# Designing a minibinder against a HIT domain-containing protein

The target is a HIT domain-containing protein: MSEIFSKKRRDRRYTMREKCVFCRIVKGIEPSWTVYEDDLVKAFFDINPVSEGHTLIVPKKHYETIYTIPEKELKRIIVVAKKIAEIYKKALQVNAVNILHASGKEAQQSVFHFHIHLVPRRENDGLNLWYEQKQTTKTELDKTLQKIKPFIEKWKTGAC

Starting binder: DDDDIIDDMAKFPDSPYYYSFQYFARAFRRTRRRLRTASPEMREQLREFLRYYRREMRFYYRLHLQQ

Predicted structure:
């Protein structure tokens, strides 16, 4: 069909939002198993689940990380996560959930559209989502805290 | 083939399409594996998903090549 050929079309259909899989799900261009939707967020099943009910919750606007998402969307996402988790307790007969998030390449963020994972957990489900722990000392903790304190104080006083 | 595309894309983790590609590529491989042992009732549904995931992963691969 000649109208399908793109040689005469402008290349506007490949904007960053049209290229991001989660943006396409939000717009309804990609099918999804939608759990919840409102004016700010959409929740849908991960097609690569680690457990039954593994759910992604995303802002409708494209923000890549915790460093760029506005507070309003971030607050809505966590509230929606709470409500869905409470629903899953009854609907999936589970008593535990992990809420997971990764922002940035070094945290192995999977899709660069902000999202949290809601992962229902079951007894003996074989999942280990906790990292190997490391030894520390009072001296190391004090040093780290001293690096952070000036910035926390600045934020708490509104000084910048 | 599909595996060649997946192996090639793995070389480019800094591509802006890498993660959208991998999202469908993982689903594609899992669906293909399930198809090998599927009942007749499930086979056509799994084939439909396989075609969808293949199309989407190839779409992102094509975008990667065009940049």
């Amino acid at each position: 069909m000649s109208e399908i050929f793109s040689k005469k079309r402008r290349d506007r259909r490949y904007t960053m939002r049209e290229k991001c899989v989660f943006c396409r799900i939000v717009k309804g261009i990609e099918p999804s198993w939608t759990v919840y939707e409102d004016d700010l967020v959409k929740a849908f099943f991960d097609i690569n689940p680690v457990s039954e009910g593994h759910t992604l919750i995303v802002p409708k606007k494209h923000y890549e990380t915790i460093y760029t998402i506005p507070e309003k969307e971030l607050k809505r996402i966590i509230v929606v996560a709470k409500k869905i988790a409470e629903i899953y307790k009854k609907a999936l007969q589970v008593n535990a959930v992990n809420i997971l998030h990764a922002s940035g390449k070094e945290a192995q963020q999977s899709v660069f559209h902000f999202h949290i994972h809601l992962v229902p957990r079951r007894e003996n489900d074989g999942l280990n989502l906790w990292y190997e722990q490391k030894q520390t000392t009072k001296t190391e903790l004090d040093k780290t805290l001293q690096k952070i304190k000036p910035f926390i104080e600045k934020w708490k006083t509104g000084a910048c | 083939d599909d595996d060649d595309i997946i192996d090639d894309m793995a070389k480019f983790p800094d591509s802006p399409y890498y993660y959208s590609f991998q999202y469908f590529a993982r689903a594609f491989r899992r669906t293909r594996r399930r198809l090998r042992t599927a009942s007749p009732e499930m086979r056509e549904q799994l084939r439909e998903f396989l075609r969808y995931y293949r199309r989407e992963m190839r779409f992102y691969y094509r975008l990667h090549l065009q940049q």

All structures and binding effects described here are computed, and none is measured.

## The second helix and its neighbours

The first mutant puts glutamate in place of the binder's Phe24 and isoleucine in place of Leu63. Predicted affinity decreases, so the starting design remains the parent, the best design so far. Phe24 lies against target Val21, Glu30 and Ile47, while Leu63 only grazes target Lys19. The mutant cannot be placed reliably, but a carboxylate plausibly suits neither those nonpolar side chains nor the target's glutamate.

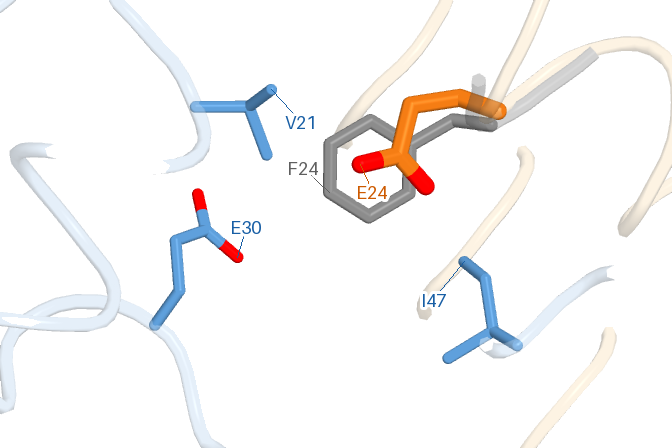
Glutamate (orange) in place of Phe24 (gray), overlaid on the parent's pose, with target Val21, Glu30 and Ile47 (blue). The close-ups each come from a single predicted structure, whose polar contacts are dashed; the text goes by what most predictions agree on, which may be fewer bonds.

With glutamate in place of Tyr17, arginine in place of Tyr53 and arginine in place of His64, predicted affinity increases, and this mutant becomes the parent. Tyr17's hydrogen bond to target Lys19 disappears and neither arginine makes a lasting contact, so local contacts do not explain the gain. Elsewhere, binder Pro16 and Phe59 now meet target Met16 and Arg24, respectively, while binder Glu56 loses its salt bridge to that arginine.

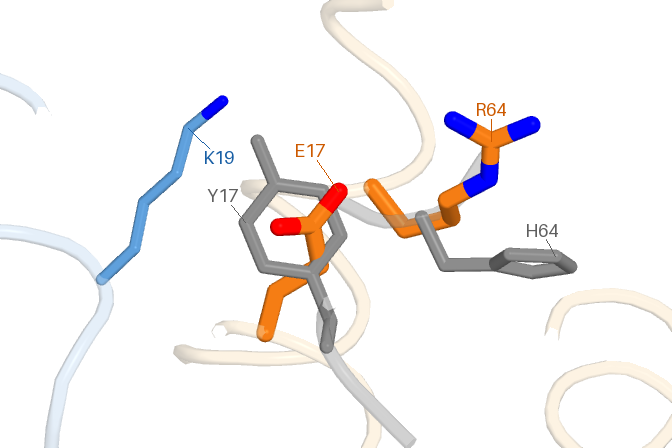
Glutamate in place of Tyr17 and arginine in place of His64, with target Lys19.

Phenylalanine in place of Ser20 and histidine in place of Phe24 decrease predicted affinity sharply. Ser20 hydrogen-bonds to the target backbone at Lys19 and Val21. A phenyl ring cannot do this and may not fit, while histidine makes position 24 more polar. No dependable pose emerges to separate these explanations.

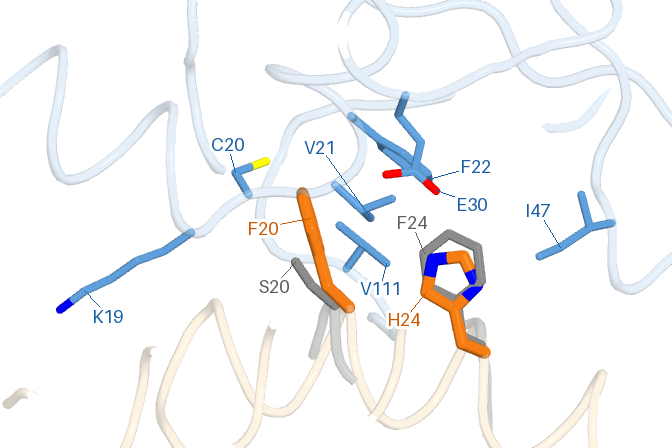
Phenylalanine in place of Ser20 and histidine in place of Phe24, overlaid near target Lys19, Val21 and Ile47.

## Where the second and third helices meet the target

Histidine goes in place of both Tyr19 and Tyr60, and predicted affinity decreases greatly. In the parent, Tyr19 rests on target Phe112. Tyr60, on the third helix, covers target Lys19, Val21 and Arg24 and hydrogen-bonds to the arginine. Smaller rings may fall short of these partners, though the mutant's position is uncertain.

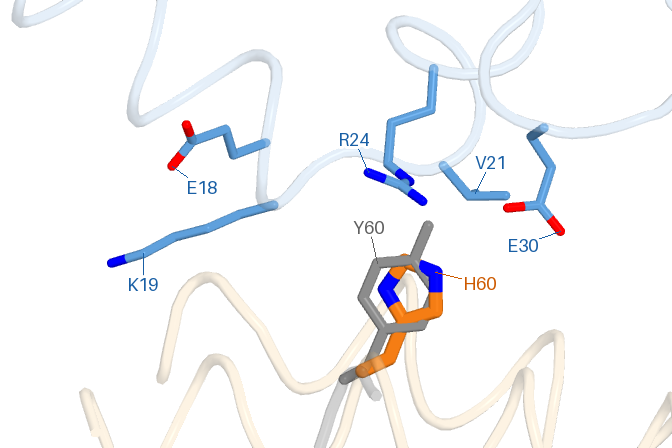
Histidine in place of Tyr60, overlaid near target Lys19, Val21 and Arg24.

Arginine in place of Glu17, valine in place of Ala27 and phenylalanine in place of Tyr60 bring a large decrease in predicted affinity, with no convincing complex. Any could contribute: arginine adds positive charge near target Lys19, valine adds bulk against target Ile47, and phenylalanine lacks the hydroxyl for bonding to target Arg24.

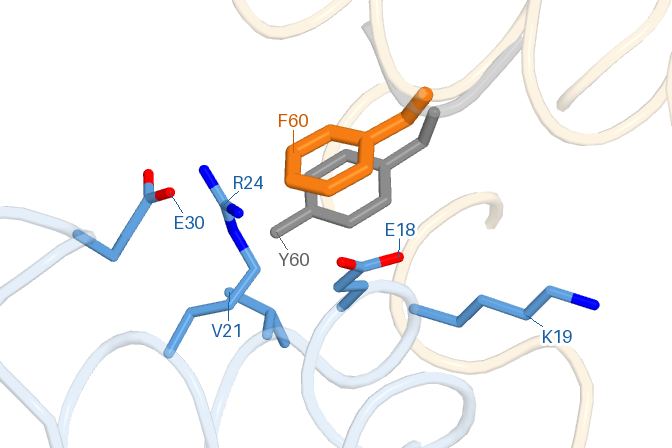
Phenylalanine in place of Tyr60, overlaid near target Lys19, Val21 and Arg24.

The next mutant has tryptophan in place of Phe24, leucine in place of Ala27 and methionine in place of Tyr60. Predicted affinity decreases steeply, and the binding geometry is unresolved. Phe24 and Ala27 both touch target Ile47, so enlarging them may crowd it, while methionine gives up Tyr60's ring and hydroxyl.

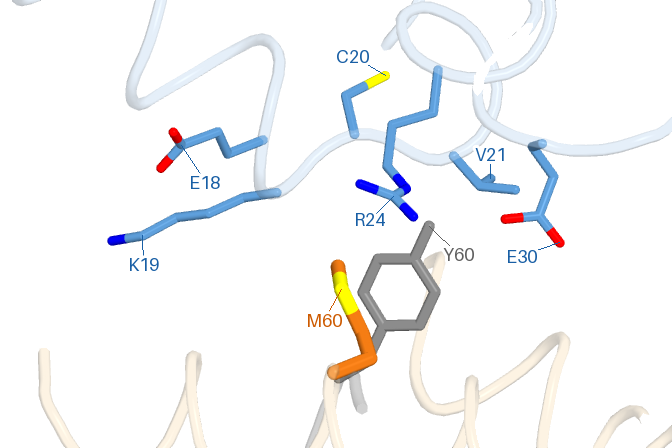
Methionine in place of Tyr60, overlaid near target Lys19, Val21 and Arg24.

With arginine in place of Tyr23, tryptophan in place of Arg30 and glutamate in place of Tyr60, predicted affinity decreases markedly. Tyr23 normally sits on target Val21, Phe22 and Ile47, and Arg30 hydrogen-bonds to target Asn48. The mutant finds no trustworthy placement, perhaps because charges are costly to bury where the rings were.

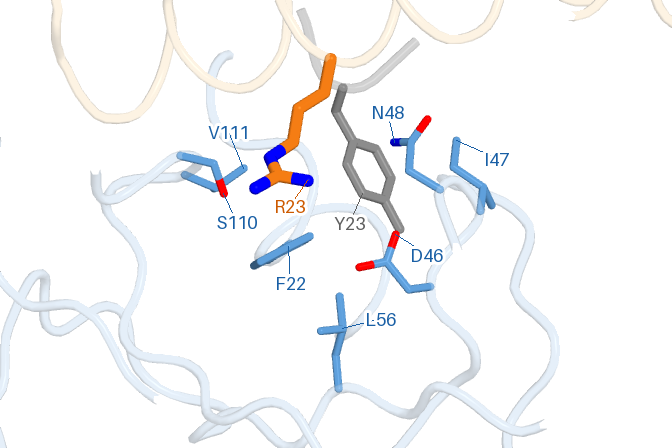
Arginine in place of Tyr23, overlaid near target Phe22, Ile47 and Asn48.

Leucine in place of Ser20 and serine in place of Glu56 strongly decrease predicted affinity, leaving the pose in doubt. Removing Glu56 should ease repulsion from target Glu30. The likelier cause is therefore leucine, whose side chain cannot reproduce Ser20's hydrogen bonds to the target backbone.

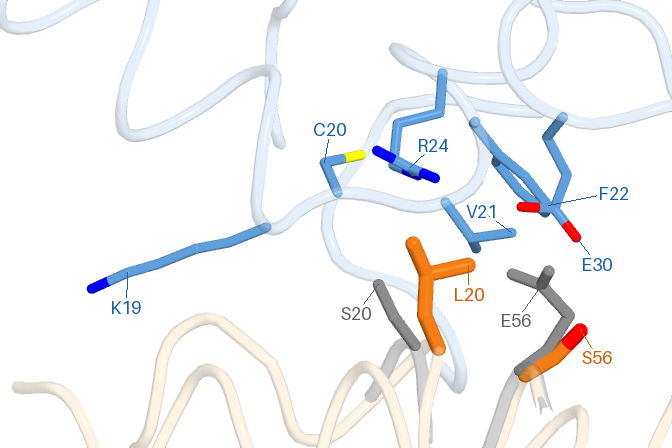
Leucine in place of Ser20 and serine in place of Glu56, overlaid near target Lys19, Val21 and Glu30.

## The third helix and the interface edges

Tryptophan in place of Glu56, with glycine in place of Gln67, gives a large decrease in predicted affinity. Glu56 lies against target Glu30, whereas Gln67 merely brushes target Lys19. The indole may be too bulky, but no reliable structure is available to show this.

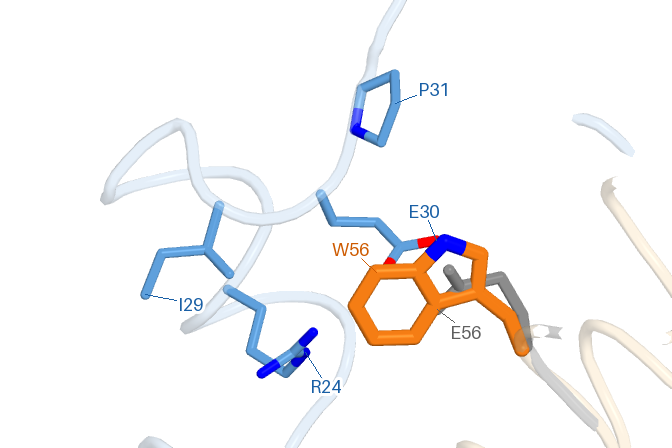
Tryptophan in place of Glu56, overlaid near target Arg24, Glu30 and Pro31.

Methionine in place of Arg53 and isoleucine in place of Leu63 increase predicted affinity greatly, and both pass into the parent. Ile63 keeps leucine's contact with target Lys19 and also reaches target Tyr14. Met53 has no persistent target partner, while binder Asp14 now meets target Lys105. Better nonpolar packing may help, though neither mutation is tested alone. Isoleucine's presence here suggests that Glu24 was the first mutant's problem.

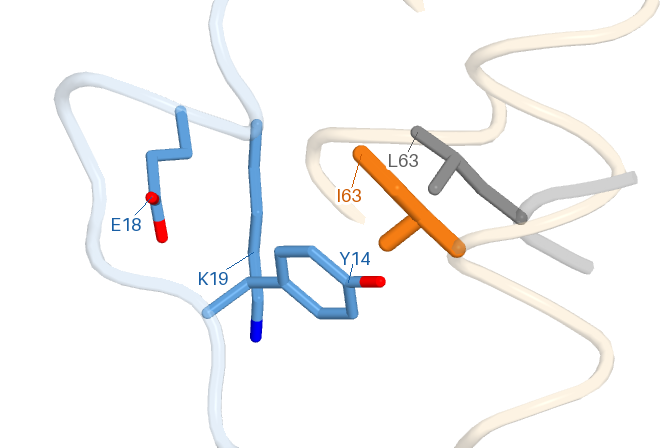
Isoleucine in place of Leu63, with target Tyr14, Glu18 and Lys19.

With histidine in place of Phe49 and arginine in place of Glu56, predicted affinity is essentially unchanged, and the parent stays. Arg56 forms a salt bridge with target Glu30 but approaches target Arg24, apparently trading one repulsion for another. His49 loses only faint contacts with target Trp33 and Ile47.

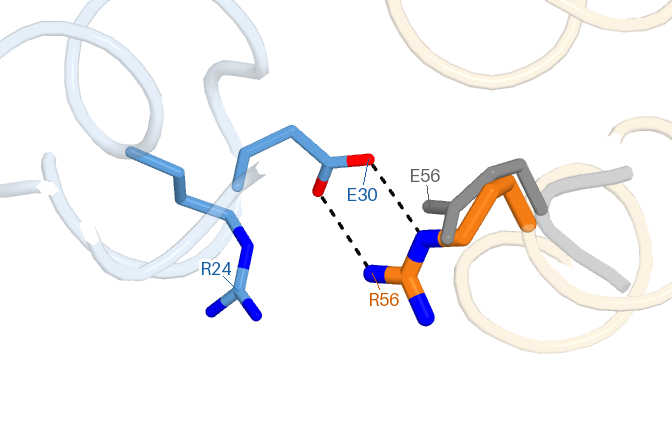
Arginine in place of Glu56, with target Arg24 and Glu30.

Glutamine in place of Pro16, serine in place of Tyr19 and glycine in place of Tyr60 decrease predicted affinity sharply. The binder shifts. Position 16 leaves target Met16, position 19 only skims target Phe112, and Gly60 holds no lasting contact. Lost packing surface is the probable cost.

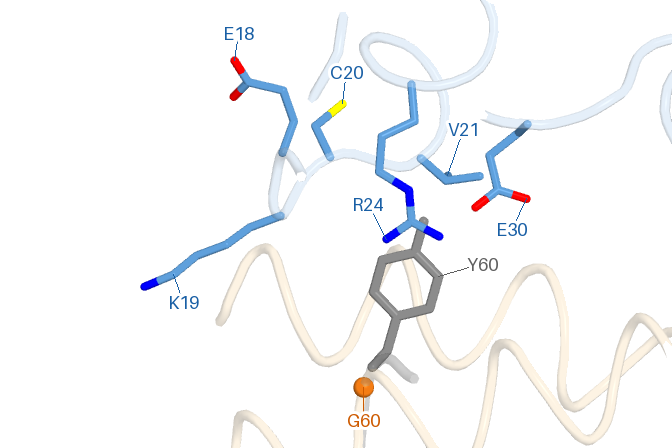
Glycine in place of Tyr60, with target Lys19, Val21 and Arg24.

Another mutant combines threonine in place of Tyr23, lysine in place of Tyr52 and phenylalanine in place of Ile63. The decrease in predicted affinity is large, and no clear binding mode remains. Threonine probably cannot span target Val21, Phe22, Ile47 and Val111 as Tyr23 does. The other mutations may disturb packing against target Pro31 and Tyr14.

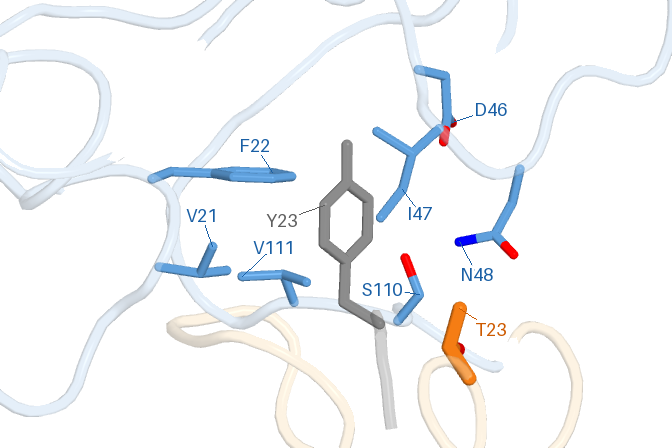
Threonine in place of Tyr23, overlaid near target Val21, Phe22, Ile47 and Val111.

## Around target Glu30 and Ile47

With leucine in place of Tyr52 and serine in place of Glu56, predicted affinity increases, giving a new parent. Leu52 gives up tyrosine's contacts with target Glu30 and Pro31. However, binder Ser56 and Tyr60 now both hydrogen-bond to that glutamate, and binder Met53 reaches target Ile47. Exchanging a like charge for a small neutral donor plausibly helps, and it points to Leu20 as the earlier Ser56 mutant's weakness.

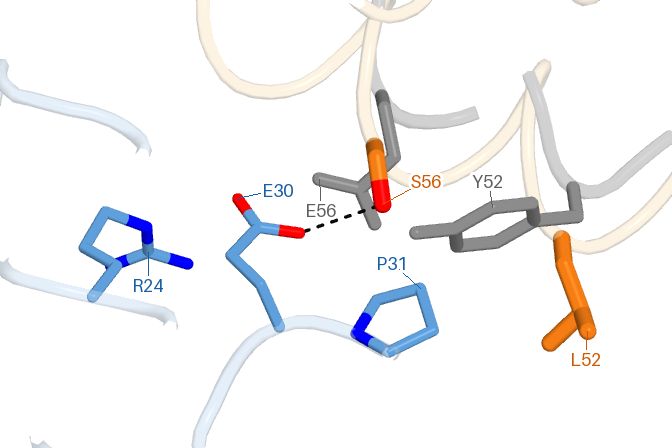
Serine in place of Glu56 and leucine in place of Tyr52, with target Arg24, Glu30 and Pro31.

Leucine in place of Ala27 and asparagine in place of Phe49 decrease predicted affinity greatly. Leu27 retains alanine's contacts with target Ile47 and Asn48, but Asn49 loses the ring's packing against target Trp33 and Ile47. Binder Met53 also leaves that isoleucine. Reduced nonpolar cover may be responsible, although leucine's bulk cannot be excluded.

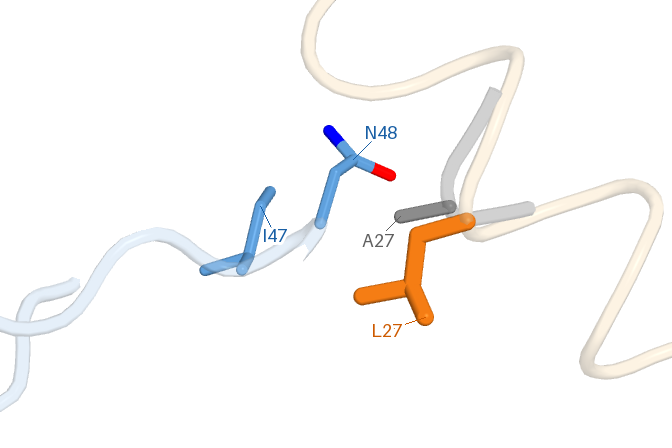
Leucine in place of Ala27, with target Ile47 and Asn48.

Arginine goes in place of Phe59 and alanine in place of Ile63, and predicted affinity decreases steeply. Where Phe59 lay against target Arg24, arginine brings a like charge, and alanine no longer reaches target Tyr14. New salt bridges, from Arg59 to target Glu30 and from binder Glu17 to target Lys19, apparently do not compensate.

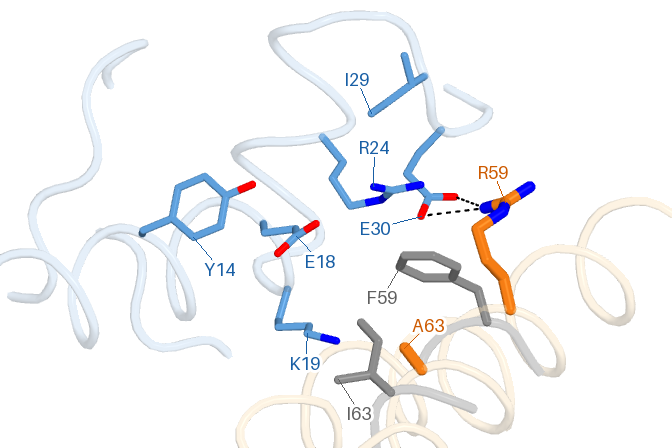
Arginine in place of Phe59 and alanine in place of Ile63, with target Tyr14, Arg24 and Glu30.

Isoleucine in place of Ser20, arginine in place of Tyr23 and glutamate in place of Tyr60 produce a large decrease in predicted affinity. All three original residues touch target Val21 and form hydrogen bonds nearby. Bulk and charge likely disrupt this cluster, though the complex cannot be modelled with confidence.

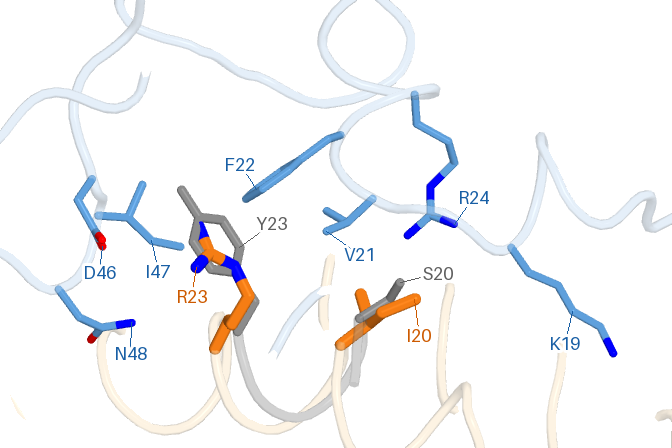
Arginine in place of Tyr23 and isoleucine in place of Ser20, with target Val21, Phe22 and Ile47.

## The whole interface

The best design carries Glu17, Leu52, Met53, Ser56, Ile63 and Arg64, and its predicted affinity is far above that of the start.

Its sequence: DDDDIIDDMAKFPDSPEYYSFQYFARAFRRTRRRLRTASPEMREQLREFLRLMRRSMRFYYRIRLQQ

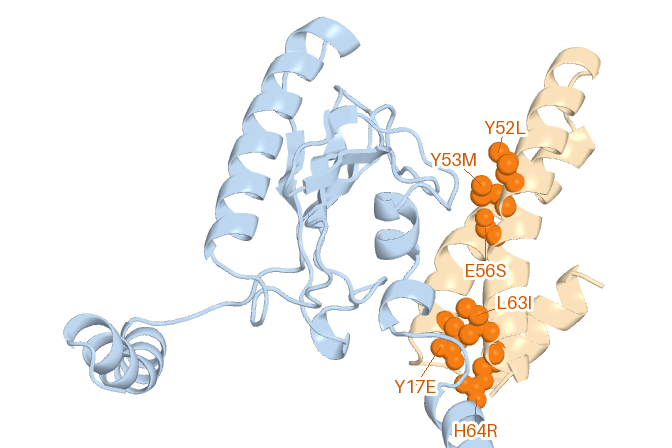
The whole complex, with the target pale blue, the binder pale orange and side chains that differ from the start as orange spheres.

The predictions favor a binder that covers target Val21, Phe22 and Ile47 with aromatic rings, here Tyr23 and Phe24. Beside these they favor small residues: Ser20 to bond with the target backbone, and Ala27 against target Ile47. On the third helix, Tyr60 combines packing with hydrogen bonds to target Arg24 and Glu30, and a small neutral donor at position 56 suits that mixed-charge patch. Around the edges, binder Pro16, Tyr19, Phe49, Met53, Phe59 and Ile63 supply nonpolar surface.

Because the mutations come in combinations, these individual preferences are inferences. They argue against bulk at binder positions 20 and 27, charge at 23, 24, 59 or 60, an acid or a large ring at 56, and trimming the side chains that cover the edges.